# Editing a minibinder against an imm11 family protein

The target is an imm11 family protein from Marinomonas sp. 15G1-11.

Target sequence: MCAVDVDNVYDFSKFFGQTYMVSQKFKDIVESIEPGVHDFIHFYLMDNMKNKIADYYFFSCKNIIDSINPNVGGLERRHVDLKEDCADYYYGARPADENNQVLFKEKLDGKACFYELHWKEEYIFITDEVYQKIQQAGLKPLRFGCKFKEQSMS

Starting binder: QDEFDPGKNSVYALEPEKRIFDIETIREILKNVFSKERLRKKLKRAEKDPKDEYEKIVIEIIKELLA

Backbone model:
């Protein structure tokens, strides 16, 4: 069990790389929709007087999906000559096409919290169901980098 | 913004708040929270593309812990 001093309590923040720090409320929301899927490692936030401020969790998202509809949203494929263990291309969008991207609903396969395999930025994406629960619980301020649409293949 | 948002067919990219810890705090977290197997995986991924000086510092601490 680890105790960590912090100057601010956030519901969703980054420690390092793809390892995040999340509040109990954030964890409960994600677990209510995807129980037992992701890595959550408990720790205590402490003040400099060693008083417990909160229960907190290191969070690692375990879903990686390939869901982008390649035919819409002004996508530009950039091939990356990487040797191994990464996608060999990424999509970006022109500024005029920002937020016009579409994910295939069927390819999400019911997952609610995930990385997109081919998107140029390593965002954790959440579906509308997770988003609504976050808003209802009053987790603030969560900021969003981009917004995609879900579309049925059929 | 409507709580019955027409964007129900939407997916949102989360933008995290950034945290910066001092070296001793980073070492304490990495040593006590993550197994060596987890640290090896984090190191492998991070070494490919360190994003800033903070990430480079964290990488070096991980290397020390795994040595």
């Amino acid at each position: 069990m680890c105790a960590v001093d912090v100057d601010n309590v956030y519901d969703f923040s980054k420690f390092f790389g793809q390892t995040y720090m999340v509040s109990q409320k954030f964890k409960d929301i994600v677990e209510s929709i995807e129980p037992g899927v992701h890595d959550f490692i408990h720790f205590y936030l402490m003040d400099n007087m060693k008083n417990k401020i909160a229960d907190y969790y290191f969070f690692s998202c375990k879903n990686i999906i390939d869901s982008i509809n390649p035919n819409v949203g002004g996508l530009e494929r950039r091939h990356v000559d990487l040797k191994e263990d990464c996608a060999d291309y990424y999509y970006g969008a022109r500024p005029a096409d920002e937020n016009n991207q579409v994910l295939f609903k069927e390819k999400l396969d019911g997952k609610a919290c995930f990385y997109e395999l081919h998107w140029k930025e390593e965002y954790i994406f959440i579906t509308d169901e997770v988003y609504q629960k976050i808003q209802q619980a009053g987790l603030k301020p969560l900021r969003f980098g981009c917004k995609f649409k879900e579309q049925s293949m059929s | 913004q409507d709580e019955f948002d027409p964007g129900k067919n939407s997916v949102y990219a989360l933008e995290p708040e950034k945290r910066i810890f001092d070296i001793e705090t980073i070492r304490e977290i990495l040593k006590n929270v993550f197994s060596k197997e987890r640290l090896r995986k984090k190191l492998k991924r991070a070494e490919k593309d360190p994003k800033d000086e903070y990430e480079k510092i964290v990488i070096e601490i991980i290397k020390e812990l795994l040595a």

All structures and binding changes described here are computational predictions, not experimental observations.

## Variant 1

Would swapping the starting binder, our first reference, for the Ile59Val, Ile62Trp variant improve predicted binding?

Result: No, a setback. Both positions, in the binder's third helix, touch target Phe16 before and after. The reshaped pair may fit that ring less well, but the contacts show no clear cause.

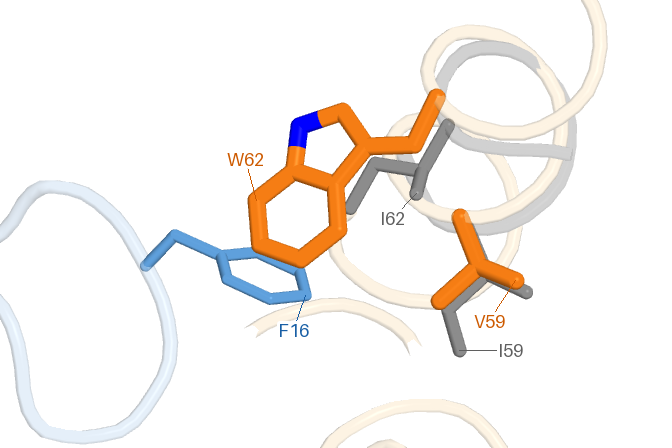
Ile59Val and Ile62Trp beside target Phe16, with old side chains gray, new ones orange and target residues blue. The close-ups each come from a single predicted structure, whose polar contacts are dashed; the description keeps to bonds found in a majority of the models.

## Variant 2

Is predicted binding lower or higher after Ser10Ala and Lys18Ala?

Result: Higher, and this becomes the reference. In the binder's strand, Ala10 keeps the backbone hydrogen bond to target Asp128 but leaves target Lys147. Loop position 18 only grazes target Lys14 either way, while binder Ile20 gains target Tyr10 and Met21. Removing a positive charge near a lysine may help, though neither edit is tested alone.

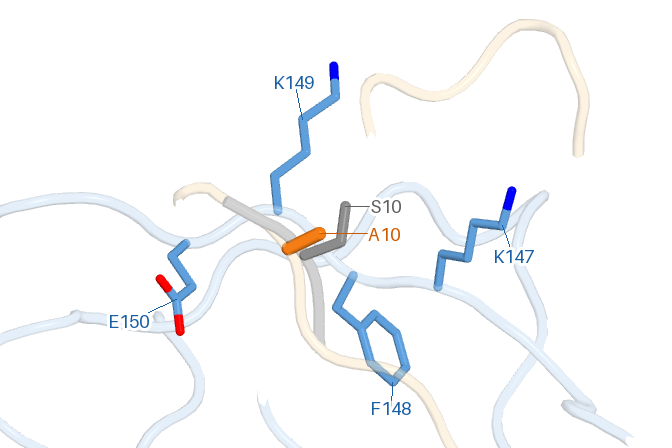
Ser10Ala near target Lys147 through Glu150.

## Variant 3

What happens to binding with Ala13Ile, Glu17Ile, Arg38Leu and Asp49Trp?

Result: It is predicted to fall. Binder Ile13 reaches more of the target, including Pro95 and Phe148. The other edits, however, remove salt bridges to target Arg143, Asp39 and Lys120, respectively. The added nonpolar contact apparently does not repay those losses.

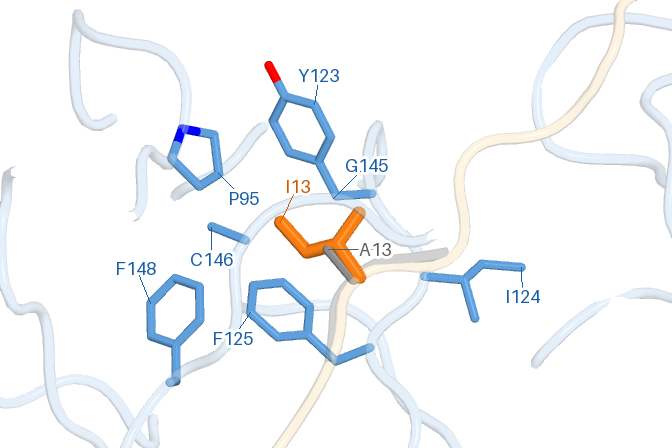
Ala13Ile among target Pro95, Tyr123, Phe125 and Phe148.

## Variant 4

Are Ala13Gly and Tyr54Gln likely to make the binder stickier?

Result: No, it is predicted to be much less sticky. Binder Gly13 keeps its backbone bonds to target Gly145 and Cys146 but has no methyl to rest on target Phe125. In the third helix, Gln54 loses tyrosine's hydrogen bond to the backbone of target Phe15. Either loss could contribute.

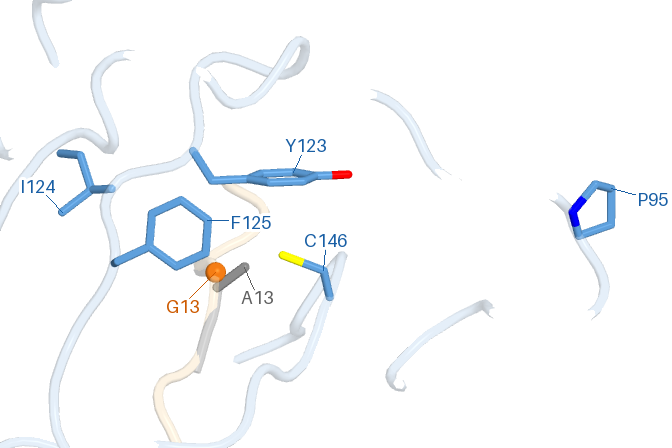
Ala13Gly near target Tyr123, Phe125 and Cys146.

## Variant 5

Would Ala18Val, Ile26Val, Lys51Gln and Val58Met count as affinity-maturing?

Result: No, they sharply erode predicted affinity. The binder's shorter Val26 no longer reaches target Phe15, neutral Gln51 gives up a salt bridge to target Glu122, and Val18 makes no lasting contact. Binder Met58 touches both target Phe15 and Phe16, but binder Phe21 leaves Phe15. Disturbed packing around that ring may be part of the cost.

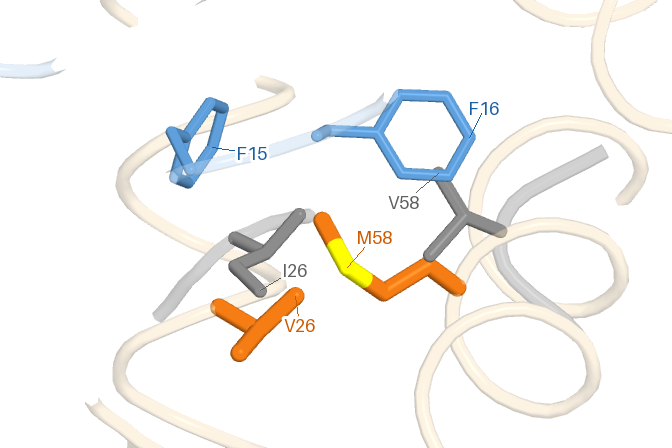
Val58Met and Ile26Val beside target Phe15 and Phe16.

## Variant 6

Would trading the reference for the Leu14Met, Ala46Ile, Tyr54Gln variant improve predicted binding?

Result: Yes, an improvement, and all three edits carry forward. Binder Met14 occupies leucine's pocket, lined by target Phe12, Phe26, Ile124, Ile126 and Phe144, where its flexibility may help. Ile46, in the second helix, offers target Phe16 a larger nonpolar side chain. Unlike in variant 4, binder Gln54 both lies against target Phe15 and bonds to its backbone, so its behavior seems to depend on accompanying edits.

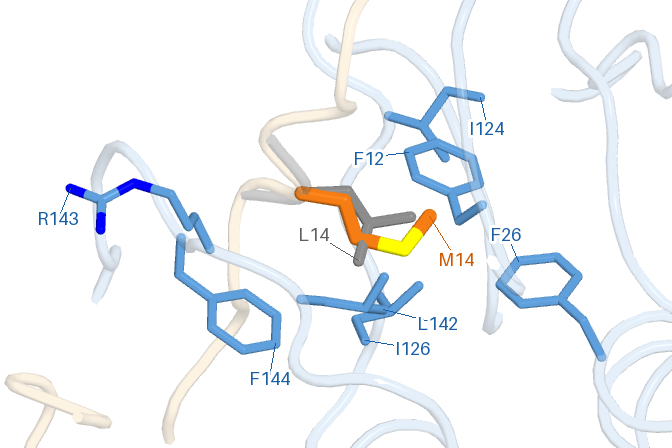
Leu14Met among target Phe12, Phe26, Ile124, Ile126 and Phe144.

## Variant 7

Is modelled binding lower or higher after Phe4Trp, Phe21Lys and Glu55Asp?

Result: Much lower. Binder Lys21 abandons the loop's contacts with target Val4, Val6, Phe15 and Met21, a greasy patch ill suited to a charge. Binder Trp4 loses target Phe144, and the shorter Asp55 loses target Phe16. Together, these nonpolar losses plausibly explain the drop.

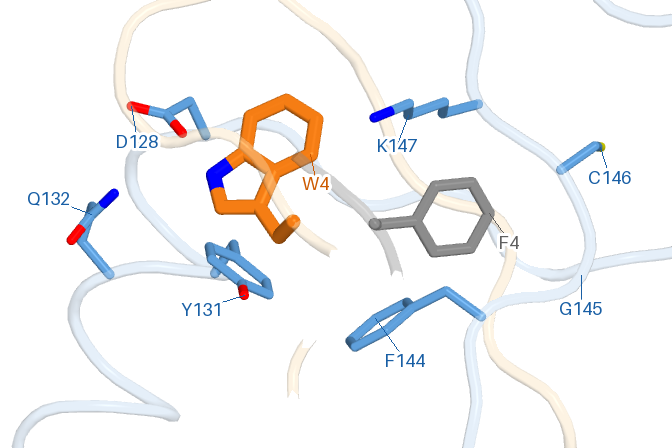
Phe4Trp near target Tyr131, Phe144 and Lys147.

## Variant 8

What happens to binding in the Ala13Gly, Val33Tyr variant?

Result: It is expected to stay put, so the reference stands. Binder Gly13 sheds side-chain contacts with target Tyr123, Phe125 and Cys146. Tyr33, in the first helix, adds target Phe43 and a hydrogen bond to the backbone of target Cys2. The effects may cancel, or both may be small.

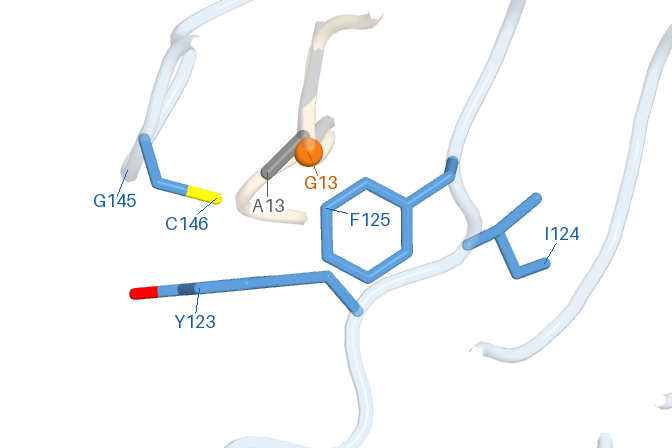
Ala13Gly beside target Tyr123, Phe125 and Cys146.

## Variant 9

Are Asp2Lys, Ala13Gly, Arg19Val and Arg45Glu likely to make the binder stickier?

Result: Yes, it is predicted to be stickier, and all four enter the reference. In the binder's loop, Val19 trades target Val6, Asn8 and Tyr10 for Ser13 and Phe15, keeping its backbone bond to target Lys14. Binder Lys2 has no stable partner, Glu45 only brushes target Gln18, and Gly13 retains just its backbone bonds. A compact nonpolar residue may suit position 19, but its contribution is not isolated.

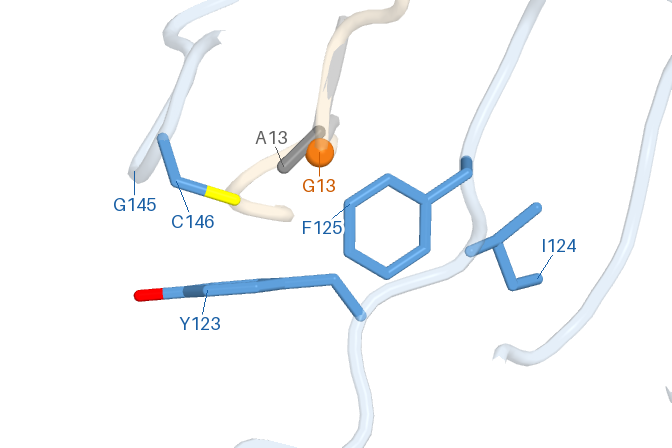
Ala13Gly with target Tyr123, Phe125, Gly145 and Cys146.

## Variant 10

Would Glu15Asp and Val33Tyr be considered affinity-maturing?

Result: No, computed affinity stays flat, and neither is kept. Binder Asp15 gains a salt bridge to target Arg143 and touches target Tyr123, but leaves target Phe144. Binder Tyr33 meets the same target residues as valine, Ile41, Phe43 and Phe58, so its bulk seems to add little.

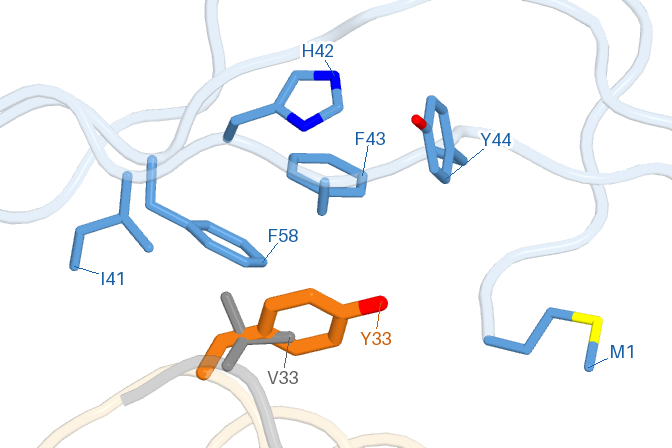
Val33Tyr near target Ile41, Phe43 and Phe58.

## Variant 11

Would adding Phe4Trp, Glu15Asp, Glu17Arg and Gln54Arg to the reference improve predicted binding?

Result: No, a large setback. Binder Arg17 replaces a salt bridge to target Arg143 with a nearby like charge, a probable penalty even though binder Asp15 now pairs with that arginine. Binder Trp4 also loses target Lys149, and Arg54 keeps only its hydrogen bond to target Phe15.

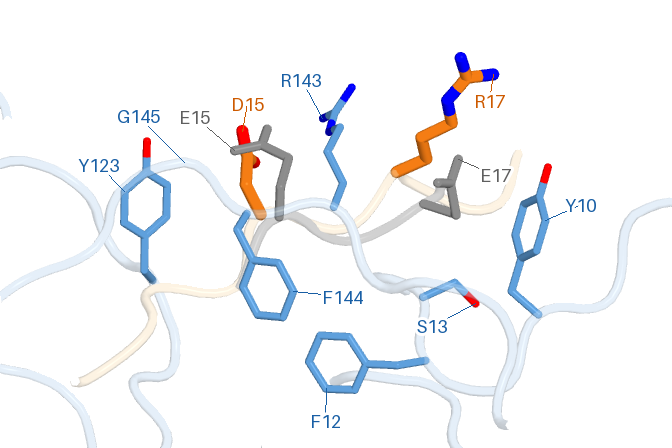
Glu17Arg and Glu15Asp near target Tyr10, Tyr123 and Arg143.

## Variant 12

Is predicted binding lower or higher after Glu15Asp and Glu17Pro?

Result: Neither; it is essentially the same, and the reference stays. Binder Pro17 forfeits the salt bridge to target Arg143 and the backbone bond to target Phe12, but nestles against target Tyr10, Pro141 and Arg143. Binder Asp15 forms no replacement bridge, suggesting that this charge pair is dispensable here.

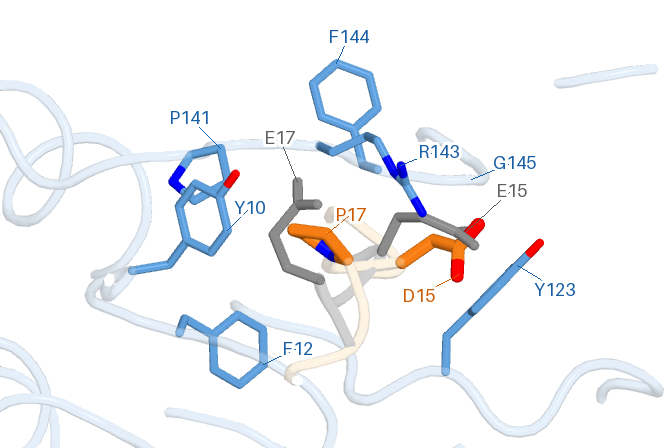
Glu17Pro and Glu15Asp near target Tyr10, Pro141 and Arg143.

## Variant 13

What happens to binding with Met14Val, Ile26Ala, Gln54Leu and Val58Ser?

Result: It is predicted to fall steeply. The binder cannot be placed reliably, so its new contacts are unknown. The edits shrink side chains that served the target's Phe12 pocket, Phe15 and Phe16, and remove a hydrogen-bonding amide, perhaps loosening several anchors at once.

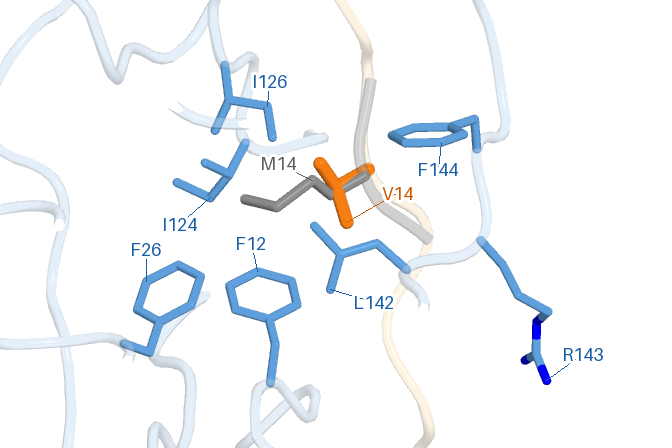
Met14Val with target Phe12, Phe26, Ile124, Ile126 and Phe144.

## Variant 14

Are Glu15Met and Val19Trp likely to make the binder stickier?

Result: No, it is modelled as less sticky. Binder Met15 largely preserves glutamate's contacts. Binder Trp19 spreads onto target Val4, Val9, Leu45 and Tyr56, but loses target Phe15 and the backbone bond to target Lys14. The large ring may pull the loop out of position.

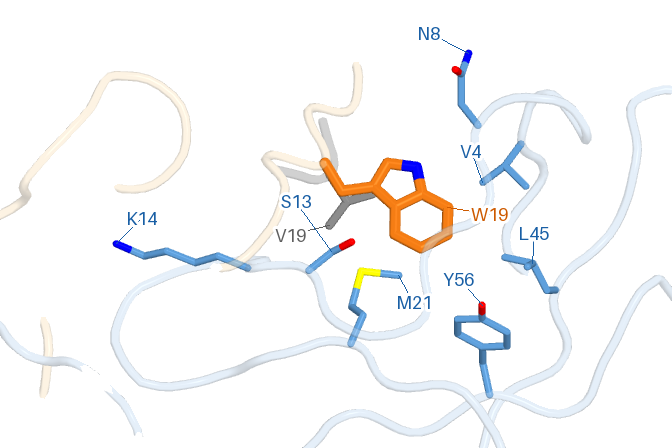
Val19Trp among target Val4, Lys14, Met21, Leu45 and Tyr56.

## Variant 15

Would Phe4Val, Tyr12Leu, Glu17Tyr and Leu30Tyr mature affinity?

Result: No, predicted affinity erodes badly. In the binder's strand, Leu12 keeps its backbone pairing but loses tyrosine's hydrogen bond to target Asp128 and its packing against target Ile126. Binder Tyr17 drops the salt bridge to target Arg143. Binder Val4 and Tyr30 find target Phe144 and Phe15, respectively, apparently without compensating.

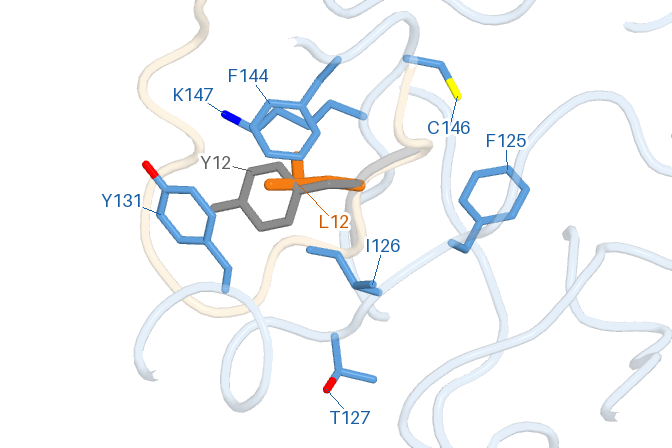
Tyr12Leu near target Ile126, Tyr131, Phe144 and Lys147.

## Variant 16

Would replacing the reference with the Asn9Gln, Glu15Asp, Phe21Tyr, Lys42Leu variant improve predicted binding?

Result: No, a setback. In the binder's second helix, Leu42 cannot make lysine's hydrogen bonds to target Thr19 and Ser60. Binder Tyr21 shifts from target Cys2 and Val4 toward Phe16, and binder Val19 loses its backbone bond to target Lys14. These losses seem to outweigh binder Asp15's salt bridge to target Arg143, while Gln9 bonds as asparagine did.

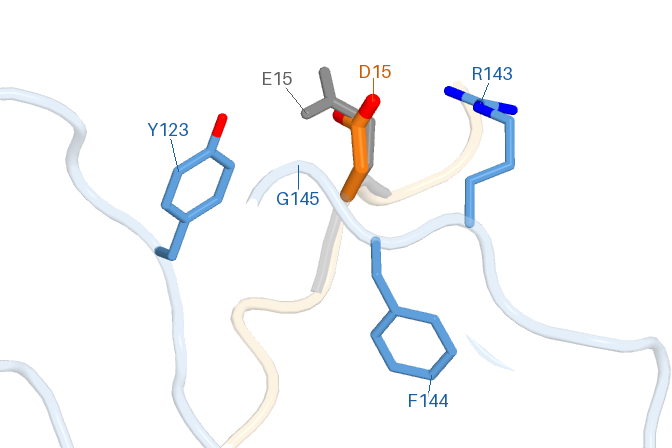
Glu15Asp beside target Tyr123, Arg143 and Phe144.

## Variant 17

Is computed binding lower or higher after Tyr12Glu, Glu17Phe, Val33Leu and Val58Ala?

Result: Far lower. No trustworthy bound arrangement emerges, so any explanation is tentative. Binder Glu12 would replace a well-packed ring with a negative charge near target Asp128, and binder Ala58 would cover less of target Phe16.

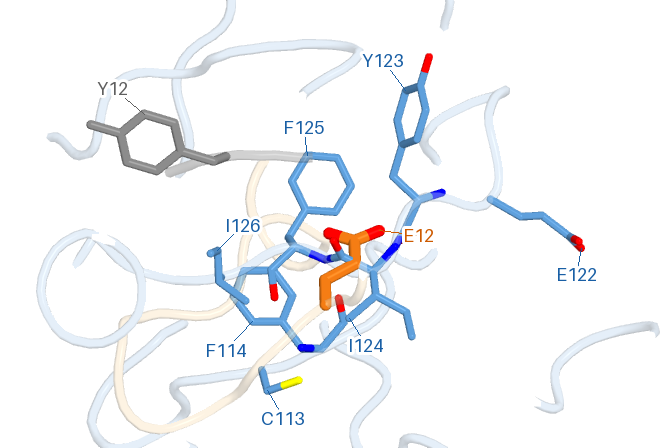
Tyr12Glu, laid onto the earlier design's pose, with target Phe114, Phe125 and Ile126.

## What this target wants

The best design is variant 9, predicted to bind far better than the start. It carries Asp2Lys, Ser10Ala, Ala13Gly, Leu14Met, Lys18Ala, Arg19Val, Arg45Glu, Ala46Ile and Tyr54Gln.

Final binder: QKEFDPGKNAVYGMEPEAVIFDIETIREILKNVFSKERLRKKLKEIEKDPKDEQEKIVIEIIKELLA

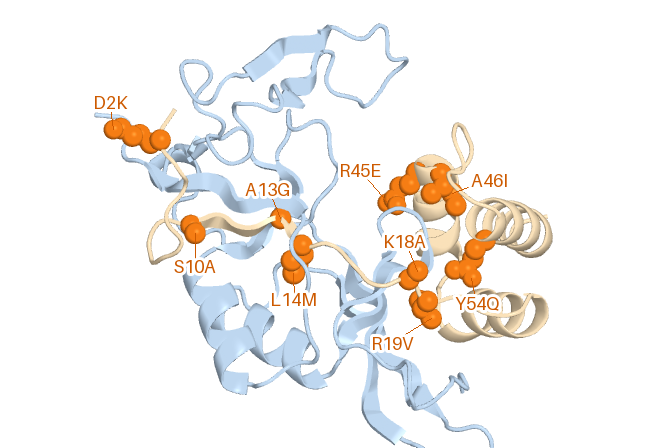
The final complex, with the target pale blue, the binder pale orange and side chains that differ from the start as orange spheres.

Because the edits come in groups, preferences at single positions are inferences. The predictions favor a binder strand that pairs with the target's backbone, with tyrosine at 12 and a sizable nonpolar residue such as methionine at 14. In the following loop, they favor compact valine at 19, its backbone bonded to target Lys14, and phenylalanine at 21.

They also favor nonpolar cover for target Phe15 and Phe16 from binder positions 26, 29, 30, 46 and 58, and for target Ile41 and Phe58 from 33 and 34. Binder Glu17, Arg38, Lys42 and Gln54 supply salt bridges or hydrogen bonds, although proline at 17 is tolerated.

The predictions disfavor designs that put a positive charge near target Arg143, place a charge at binder position 12 or 21, shrink the nonpolar anchors, or add bulk at the expense of backbone hydrogen bonds.